A proline on a short loop between two strands is the landmark of this site, with a group of arginines and a partly hydrophobic helix nearby. The target is the acyl-coenzyme A thioesterase THEM4 from candidate phyla bacteria, and the binder is an antibody Fv.

Target sequence: MCFCCGPRNPVGLKLTFETLPDGRMRTYWTPRPEHQGFKEIVHGGLVATLMDEVMIRLLHALGIRAVTAELSTRFLRPLRTGKRYRFESRLLEDKGRVVTAEAEGFDEESGERVARGSAKCVRVRGPSAS

Starting binder: VH: DVKLVESGGGLVKLGGSLKLSCAASGFTLSKYFMSWVRQTPEKRLELVAVIYDRDDRTYYPDTVKGRFTISRDNAQNTLYLQMSSLKSEDTALYYCARIDTRLGGAFDYWGQGTTLTVSS VL: DVVMTQTPLSLPVSLGDQASISCRSSQSFQVSQGNGFLHWYLQKPGQSPKLLIYKASNRFSGVPDRFSGSGSGTDFTLKISRVEAEDLGVYFCSQSLFKSPTFGGGTKLEIK

In silico complex, binder last:
């Protein structure tokens, strides 16, 4: 029932993720009308959600179990409902307890960058052994 | 039907140059990471070049960096490998291979290959 | 550089046998989506490699269900439940983590 990727969450985004050969993580999102914060403009909080999710999914794919402690998102252009967007993340630094990543959002049709951001994440103890 | 057809292989002297081509059909070349993978006479598989989807960033392992250049012509849907300063170690069967990011970066389709032989 | 080590180098079998091929990575593949960077290829005699299993355990389109992949971390296995003549050839594992995909040295599946 995950909001971003859970296939059975009726209000979820149903995101799927791709690992890229250069070590980045990618997802695509076409916002629906219910995702607007202002007429036909995607809610900024949902853009930040996409940024966070593509970075956290990258860390999980690398075997890094972490939670976001700080998220920074810069909105470069408004996102429109009905348009297809591509979000990509990469690892910046792994300092052990603290791991940093960055992400960018693009209008898939035009190629223009619409958002950029970063996250400081903290490693958490996994459910292993117990 | 995805299809990849390599051409341009042959016999080349040490230090020589050769350009390989790979004609792609059944998909848009610029929407996929594309690669050249070679198979040595010992049957080992090695990546030699990658060109990125959506843009033209490239990657080369150290063994060929500076000597090989991957490129593509989106209008002709054709991938190229320009090779120069050829060494005996470059003798191999060269495959054009598509990388599918939905499959975790697997090489999902390969051409038949074209042979490069570097003679002394 | 991630080194992929396959064992055995040659695997003689009789038709109908179960076959098992091992691939070991020099670095651990800890992924939440079923080891999404480990793949298997079959190269039949005189042919190019063809994708068999992607992301450690998913069969590519057209691959019979007698093929299965498993494993995690550094150790991965390809199994063939009943070897048929069309399964003969060289099996390669590969990893696609980051920029430098690397391949195992191959395992030749052949008739005793």
């Amino acid at each position: 029932m995950c909001f971003c990727c859970g296939p059975r969450n009726p209000v979820g985004l149903k995101l799927t993720f791709e690992t890229l050969p250069d070590g980045r993580m990618r997802t695509y999102w076409t916002p629906r009308p219910e995702h607007q914060g202002f007429k036909e403009i995607v809610h900024g909080g949902l853009v930040a959600t996409l940024m966070d999710e593509v970075m956290i999914r990258l860390l999980h794919a690398l075997g890094i179990r972490a939670v976001t402690a700080e998220l920074s998102t810069r909105f470069l252009r408004p996102l429109r409902t009905g348009k297809r967007y591509r979000f990509e993340s990469r690892l910046l630094e792994d300092k052990g307890r603290v791991v940093t990543a960055e992400a960018e959002g693009f209008d898939e049709e035009s190629g223009e960058r619409v958002a950029r951001g970063s996250a400081k994440c903290v490693r958490v103890r996994g459910p292993s052994a117990s | 039907d995805v299809k990849l057809v390599e051409s341009g292989g042959g016999l080349v002297k040490l230090g020589g140059s050769l350009k390989l081509s790979c004609a792609a059909s059944g998909f848009t070349l610029s929407k996929y990471f594309m690669s050249w993978v070679r198979q040595t006479p010992e049957k080992r598989l090695e990546l030699v070049a990658v060109i990125y989807d959506r843009d033209d960033r490239t990657y080369y392992p150290d063994t060929v960096k500076g000597r090989f250049t991957i490129s593509r012509d989106n209008a002709q849907n054709t991938l190229y490998l320009q090779m120069s300063s050829l060494k005996s170690e470059d003798t191999a069967l060269y495959y054009c291979a598509r990388i599918d990011t939905r499959l975790g970066g697997a090489f999902d389709y390969w051409g038949q290959g074209t042979t490069l032989t570097v003679s002394s | 550089d991630v080194v992929m080590t396959q064992t055995p180098l040659s695997l003689p079998v009789s038709l109908g046998d179960q076959a098992s091929i091992s691939c070991r990575s020099s670095q651990s593949f800890q992924v939440s989506q079923g080891n999404g960077f480990l793949h298997w290829y079959l190269q039949k005699p005189g042919q190019s490699p063809k994708l068999l299993i992607y992301k450690a355990s998913n069969r590519f389109s057209g691959v019979p269900d007698r093929f299965s992949g498993s494993g995690s971390g550094t150790d991965f296995t390809l199994k063939i439940s009943r070897v048929e003549a069309e399964d003969l050839g060289v099996y390669f594992c590969s990893q696609s983590l980051f920029k430098s995909p690397t391949f195992g040295g191959g395992t030749k599946l052949e008739i005793k």

Every structure and outcome here is computed rather than measured, so each verdict on binding is a prediction. Binder residues are marked heavy or light and numbered sequentially along each chain, not by an antibody numbering scheme. Each mutant is made from the baseline, the best design so far, and compared with it.

Heavy Asp53, in CDR-H2, forms a salt bridge with target Arg26. Suppose heavy Asp53 to Glu were introduced into the binder. What would happen to its binding?

Prediction: It would probably weaken sharply, and the baseline stays. The mutant cannot be placed on the target with confidence. Glutamate keeps the charge but is one carbon longer, which suggests that the position of the carboxylate matters.

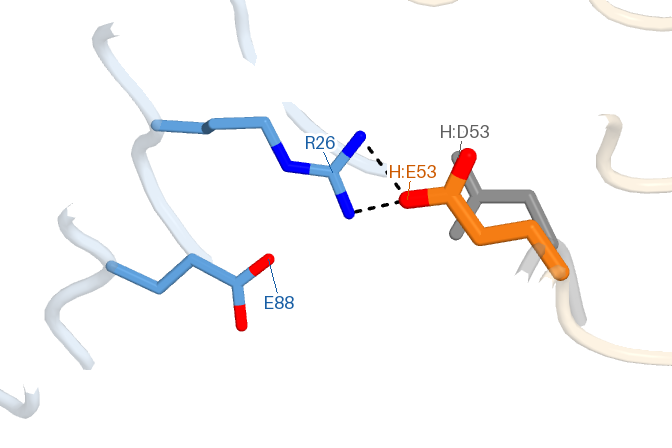
Heavy Asp53 to Glu with target Arg26 and Glu88, showing the old side chain in gray, the new one in orange and target residues in blue. Here and below, any dashes link polar atoms that lie close in one sampled model; a bond that most other predictions lack is treated as absent in the text.

Heavy Gly105, in CDR-H3, has no consistent contact with the target. Would heavy Gly105 to Ser be a step backward for this binder?

Prediction: No, a step forward, and the mutant becomes the baseline. The serine hydrogen-bonds to the backbone of target Thr19 and packs against Pro21. Its small side chain appears to fill a gap while supplying a partner for an exposed backbone group.

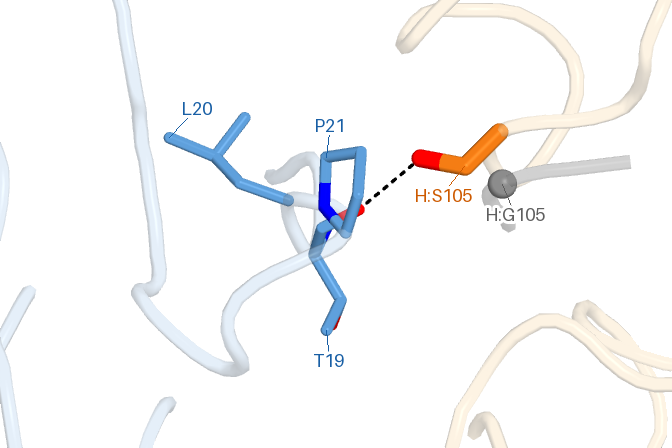
Heavy Gly105 to Ser, with target Thr19, Leu20 and Pro21.

Heavy Asp53 still pairs with target Arg26. True or false: heavy Asp53 to Trp would boost the binder's affinity for the target.

Prediction: False; modelled affinity drops steeply, and the aspartate stays. No reliable binding arrangement emerges. Tryptophan can stack on arginine, but it cannot form a salt bridge, and its bulk may be hard to accommodate here.

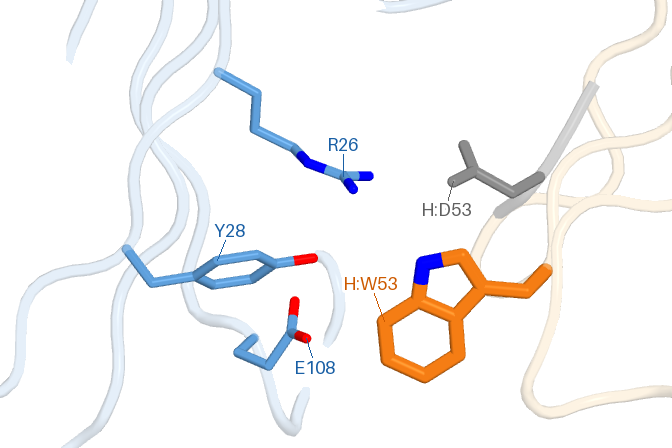
Heavy Asp53 to Trp, with target Arg26, Tyr28 and Glu108.

Heavy Ser105 bonds to the backbone of target Thr19 and rests on Pro21. Suppose heavy Ser105 to Gln were introduced. What would happen to binding?

Prediction: It would likely be much weaker, so the serine is kept. The position of the mutant on the target becomes uncertain. Glutamine can also donate hydrogen bonds, but it is probably too long for a spot so close to the target backbone.

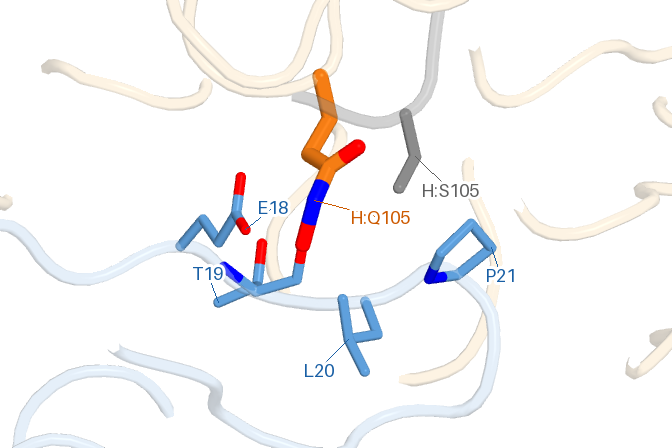
Heavy Ser105 to Gln, with target Glu18, Thr19, Leu20 and Pro21.

Heavy Ile99, in CDR-H3, packs against target Pro21. Would heavy Ile99 to Gly be a step backward?

Prediction: Yes, computed binding worsens greatly, and the isoleucine remains. Glycine makes no lasting contact, and heavy Thr101 stops packing on target Glu18. A new salt bridge between heavy Asp55 and target Arg24 does not make up the difference. Removing the side chain probably leaves a hollow beside the proline and loosens the CDR.

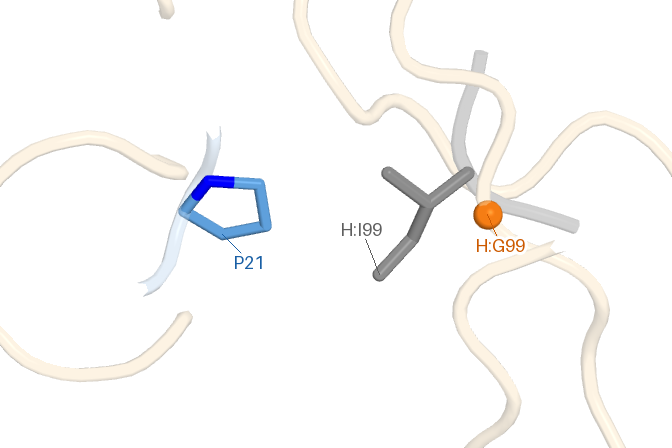
Heavy Ile99 to Gly, with target Pro21.

Heavy Arg54, in CDR-H2, forms a salt bridge with target Glu108, hydrogen-bonds to Tyr28 and packs on Arg86, while lying near the positive charges of Arg26 and Arg86. True or false: heavy Arg54 to Phe would boost affinity.

Prediction: False; predicted affinity goes down, and the baseline is unchanged. The ring packs on target Arg26 and Arg86. Elsewhere, light Gln30, Phe37 and Leu97 gain packing on target Gly63, Ala61 and Leu62, respectively. The lost salt bridge and hydrogen bond seem to be worth more than this packing and the relief from repulsion.

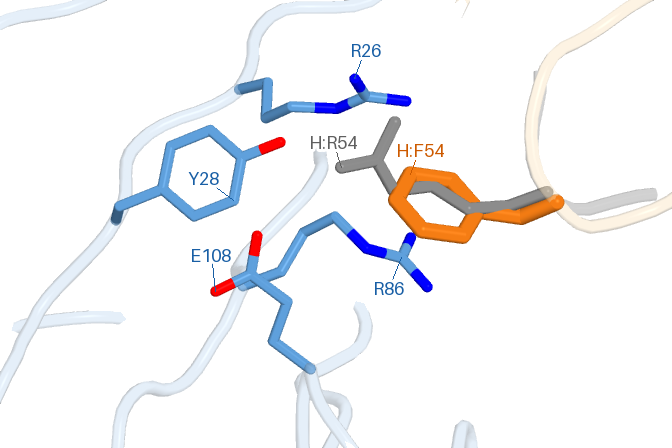
Heavy Arg54 to Phe, with target Arg26, Tyr28, Arg86 and Glu108.

Heavy Phe33, in CDR-H1, lies against target Leu20 and Pro21. Suppose heavy Phe33 to Gly were introduced. How would binding respond?

Prediction: It would probably fall a long way, so the phenylalanine stays. The model finds no convincing fit for the mutant. Glycine offers nothing to cover these nonpolar residues, and the binder likely loses an anchor.

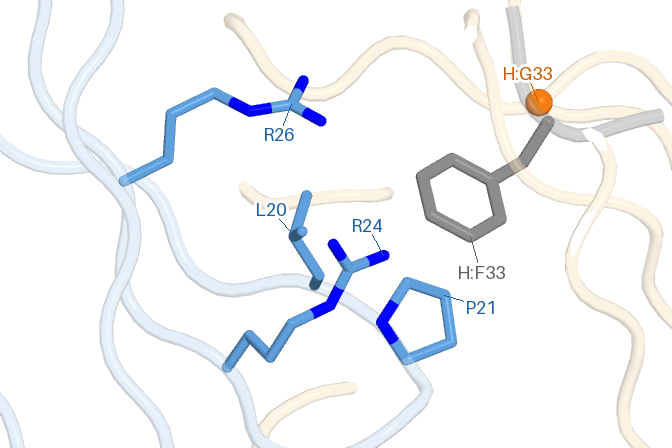
Heavy Phe33 to Gly, with target Leu20, Pro21, Arg24 and Arg26.

Light Phe37, in CDR-L1, packs against target Thr19. Would light Phe37 to Val set the binder back?

Prediction: No, it moves forward, and the replacement joins heavy Ser105 in the baseline. Valine still packs on target Thr19, and light Phe98 regains the contact with target Leu62 seen in the starting design. A smaller side chain may let the light chain settle more closely, though the contacts explain the gain only in part.

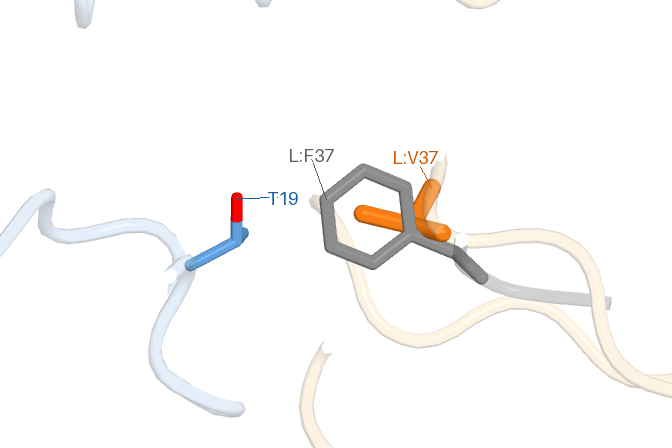
Light Phe37 to Val, with target Thr19.

In this baseline, light Gln30 of CDR-L1 rests on target Gly63. True or false: light Gln30 to Ala would raise affinity.

Prediction: False; modelled affinity stays about level, and the glutamine is retained. Alanine only grazes target His60. The contact with target Gly63 appears to be peripheral and to contribute little.

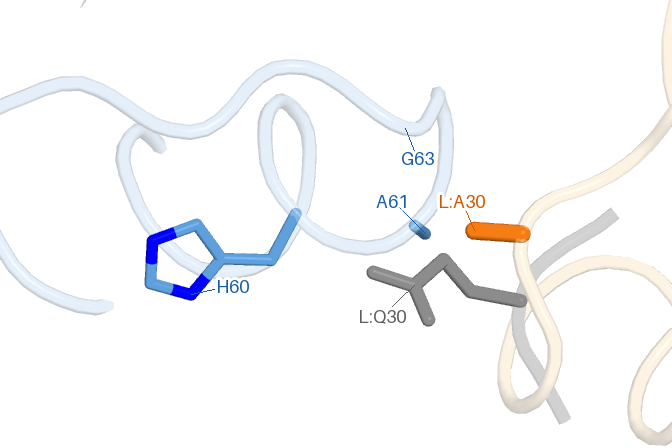
Light Gln30 to Ala, with target His60, Ala61 and Gly63.

Heavy Phe33 continues to cover target Leu20 and Pro21. Suppose heavy Phe33 to Leu were introduced. What would become of binding?

Prediction: It would probably weaken, and the baseline holds. Leucine reaches target Pro21 but not Leu20, and heavy Ile99 loses its packing on the proline. Heavy Tyr52 gains contact with target Pro21 and a hydrogen bond to the Asp22 backbone, while light Leu97 forms a backbone hydrogen bond with target Gly23. Leucine thus seems to preserve part of what glycine loses, without matching the broad face of the ring.

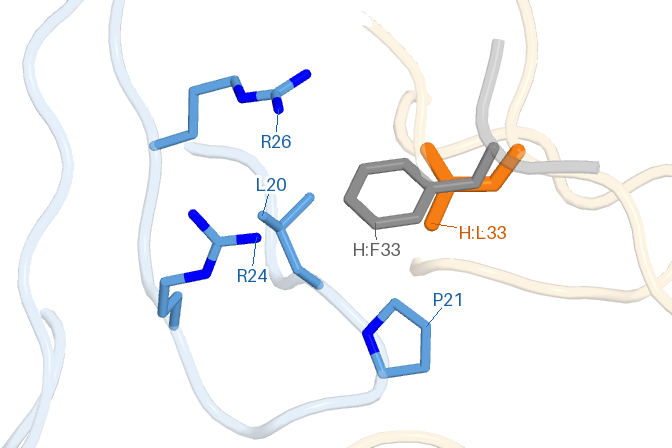
Heavy Phe33 to Leu, with target Leu20, Pro21, Arg24 and Arg26.

Light Val37 packs on target Thr19. Would light Val37 to Arg be a step backward?

Prediction: No, more like standing still, and valine is kept. Arginine both packs on target Thr19 and hydrogen-bonds to it. Light Lys99 gains a backbone hydrogen bond with target Pro21, while heavy Ile99 loses its packing there. These changes may cancel. Since a long, flexible side chain is tolerated, the earlier gain may reflect removal of the rigid ring more than size alone.

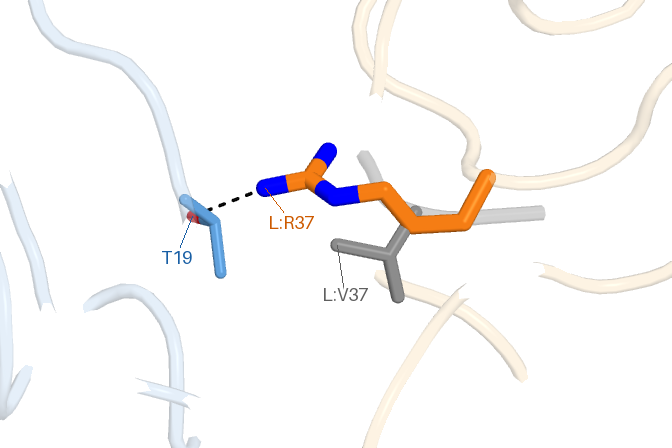
Light Val37 to Arg, with target Thr19.

Heavy Tyr52, in CDR-H2, packs on target Asp22 and hydrogen-bonds to it. True or false: heavy Tyr52 to Ser would boost affinity.

Prediction: False; computed affinity hardly moves, and the tyrosine stays. Serine just brushes target Asp22 and Arg24. Heavy Phe33 now packs on target Asp22, and heavy Arg57 packs on target Arg24 while approaching the like charge of Arg90. Neighbouring side chains may be compensating for the missing ring.

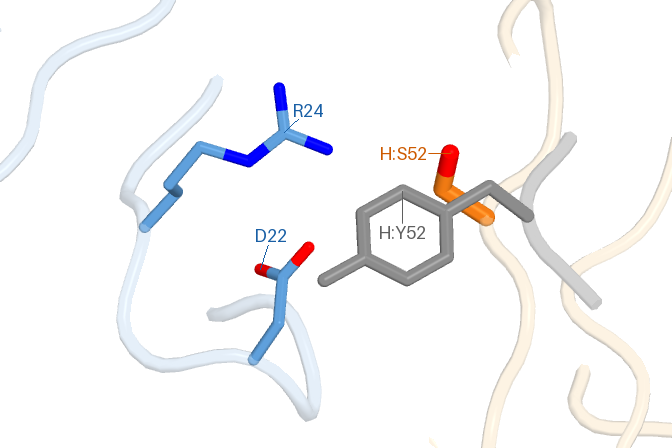
Heavy Tyr52 to Ser, with target Asp22 and Arg24.

Heavy Tyr52 therefore still has its hydrogen bond and packing with target Asp22. Suppose heavy Tyr52 to Arg were introduced. What would happen to binding?

Prediction: Probably little change at all, so the baseline stands. The arginine forms salt bridges with target Asp22 and Glu88, but also comes close to Arg24 and Arg26. On a surface of such mixed charge, attraction and repulsion plausibly offset each other.

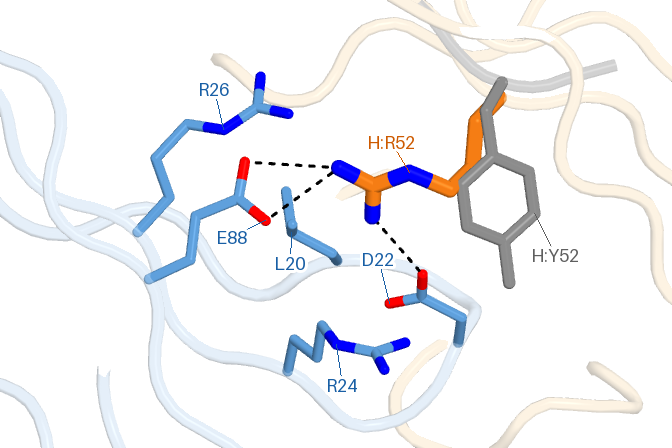
Heavy Tyr52 to Arg, with target Leu20, Asp22, Arg24, Arg26 and Glu88.

Heavy Arg102, in CDR-H3, makes only glancing contact with target Glu18. Would heavy Arg102 to Ser be a step backward?

Prediction: No, modelled binding is much the same, and the arginine remains. Serine touches target Glu18 just as lightly. Despite their opposite charges, the arginine and glutamate form no steady salt bridge, so there is probably little to lose.

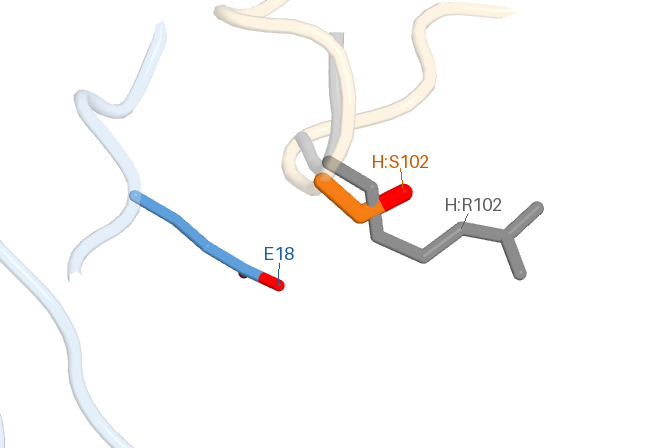
Heavy Arg102 to Ser, with target Glu18.

The baseline retains the salt bridge between heavy Asp53 and target Arg26. True or false: heavy Asp53 to Ser would increase affinity.

Prediction: False; expected affinity falls sharply, and the aspartate is kept. The mutant has no well-defined placement on the target. Serine is small and polar, so crowding is an unlikely cause. Taken with glutamate and tryptophan, this suggests that the position needs both a negative charge and a short reach.

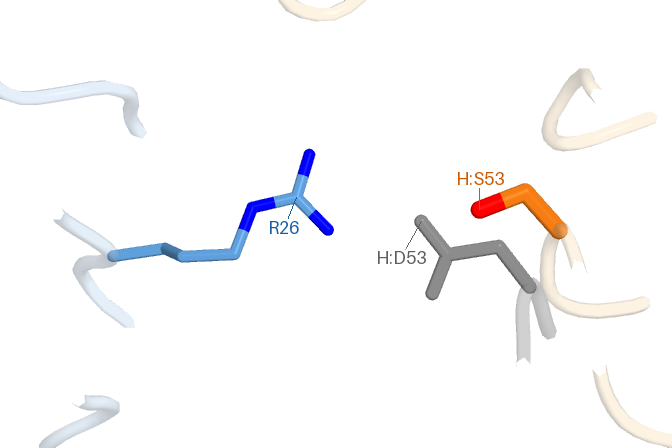
Heavy Asp53 to Ser, with target Arg26.

Heavy Ser105 sits against target Pro21 and bonds to the Thr19 backbone. Suppose heavy Ser105 to Trp were introduced. How would binding change?

Prediction: It would likely weaken severely, and the serine stays. No trustworthy model of the complex results. Aromatic rings often pack well on proline, but the outcomes for tryptophan and glutamine together imply that only a small side chain fits here.

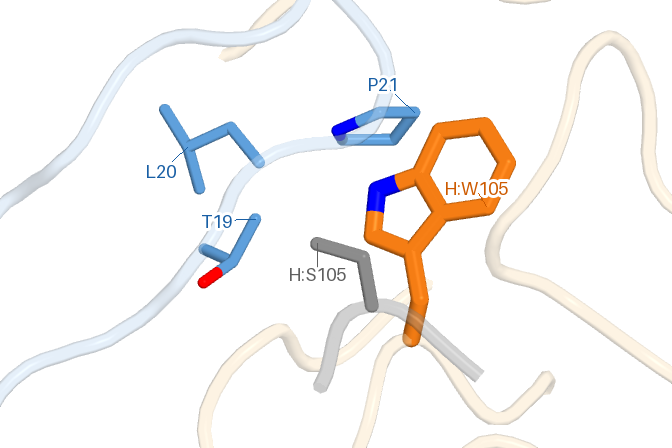
Heavy Ser105 to Trp, with target Thr19, Leu20 and Pro21.

Light Leu97, in CDR-L3, packs against target Leu62. Would light Leu97 to Phe be a step backward?

Prediction: No, a step forward, and this mutant becomes the baseline. Phenylalanine keeps the contact with target Leu62, adds packing on Thr19, Gly23, Leu58 and Ala61, and forms a backbone-to-backbone hydrogen bond with Gly23. The ring appears to span the space between the strands and the helix, covering nonpolar surface that leucine leaves open.

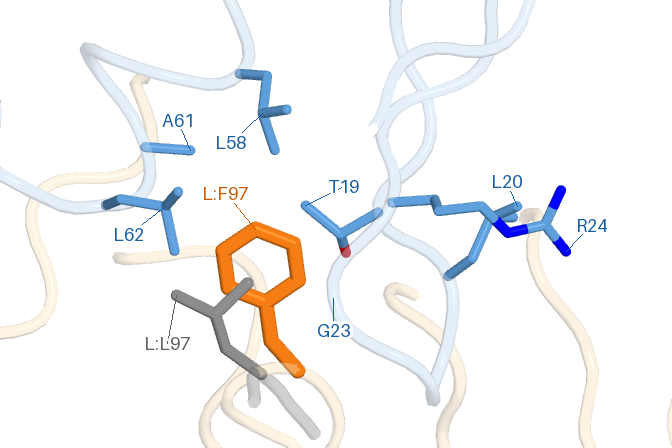
Light Leu97 to Phe, with target Thr19, Leu20, Gly23, Arg24, Leu58, Ala61 and Leu62.

The best design overall carries heavy Gly105 to Ser, light Phe37 to Val and light Leu97 to Phe. It is predicted to bind far better than the starting design, and its interface is modelled with confidence.

Final binder: VH: DVKLVESGGGLVKLGGSLKLSCAASGFTLSKYFMSWVRQTPEKRLELVAVIYDRDDRTYYPDTVKGRFTISRDNAQNTLYLQMSSLKSEDTALYYCARIDTRLGSAFDYWGQGTTLTVSS VL: DVVMTQTPLSLPVSLGDQASISCRSSQSFQVSQGNGVLHWYLQKPGQSPKLLIYKASNRFSGVPDRFSGSGSGTDFTLKISRVEAEDLGVYFCSQSFFKSPTFGGGTKLEIK

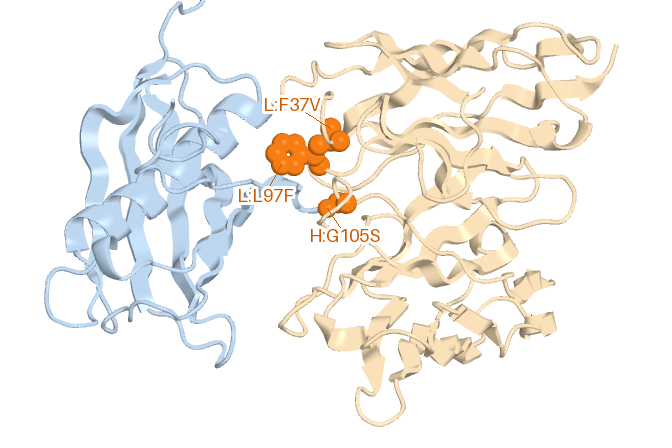
The whole final complex, with the target in pale blue, the binder in pale orange and the side chains that differ from the start as orange spheres.

For this target, the predictions favor a close nonpolar fit around Leu20 and Pro21, supplied by an aromatic ring at heavy 33 and isoleucine at heavy 99. They favor a small hydrogen-bonding side chain, serine, at heavy 105 beside the target Thr19 backbone. Heavy Thr101 and light Pro101 also contact this stretch, though neither is tested.

On the charged face, the predictions favor aspartate at heavy 53 for target Arg26, and arginine at heavy 54 for target Tyr28 and Glu108. In the light chain, they prefer phenylalanine at 97, reaching target Leu58, Ala61 and Leu62, and valine at 37, where arginine does about as well. Light 30, heavy 52 and heavy 102 tolerate the replacements tried, without gain.

The changes to avoid, by these predictions, are shrinking heavy Phe33 or Ile99, enlarging heavy Ser105, altering the length or charge of heavy Asp53, and trading the polar bonds of heavy Arg54 for ring packing.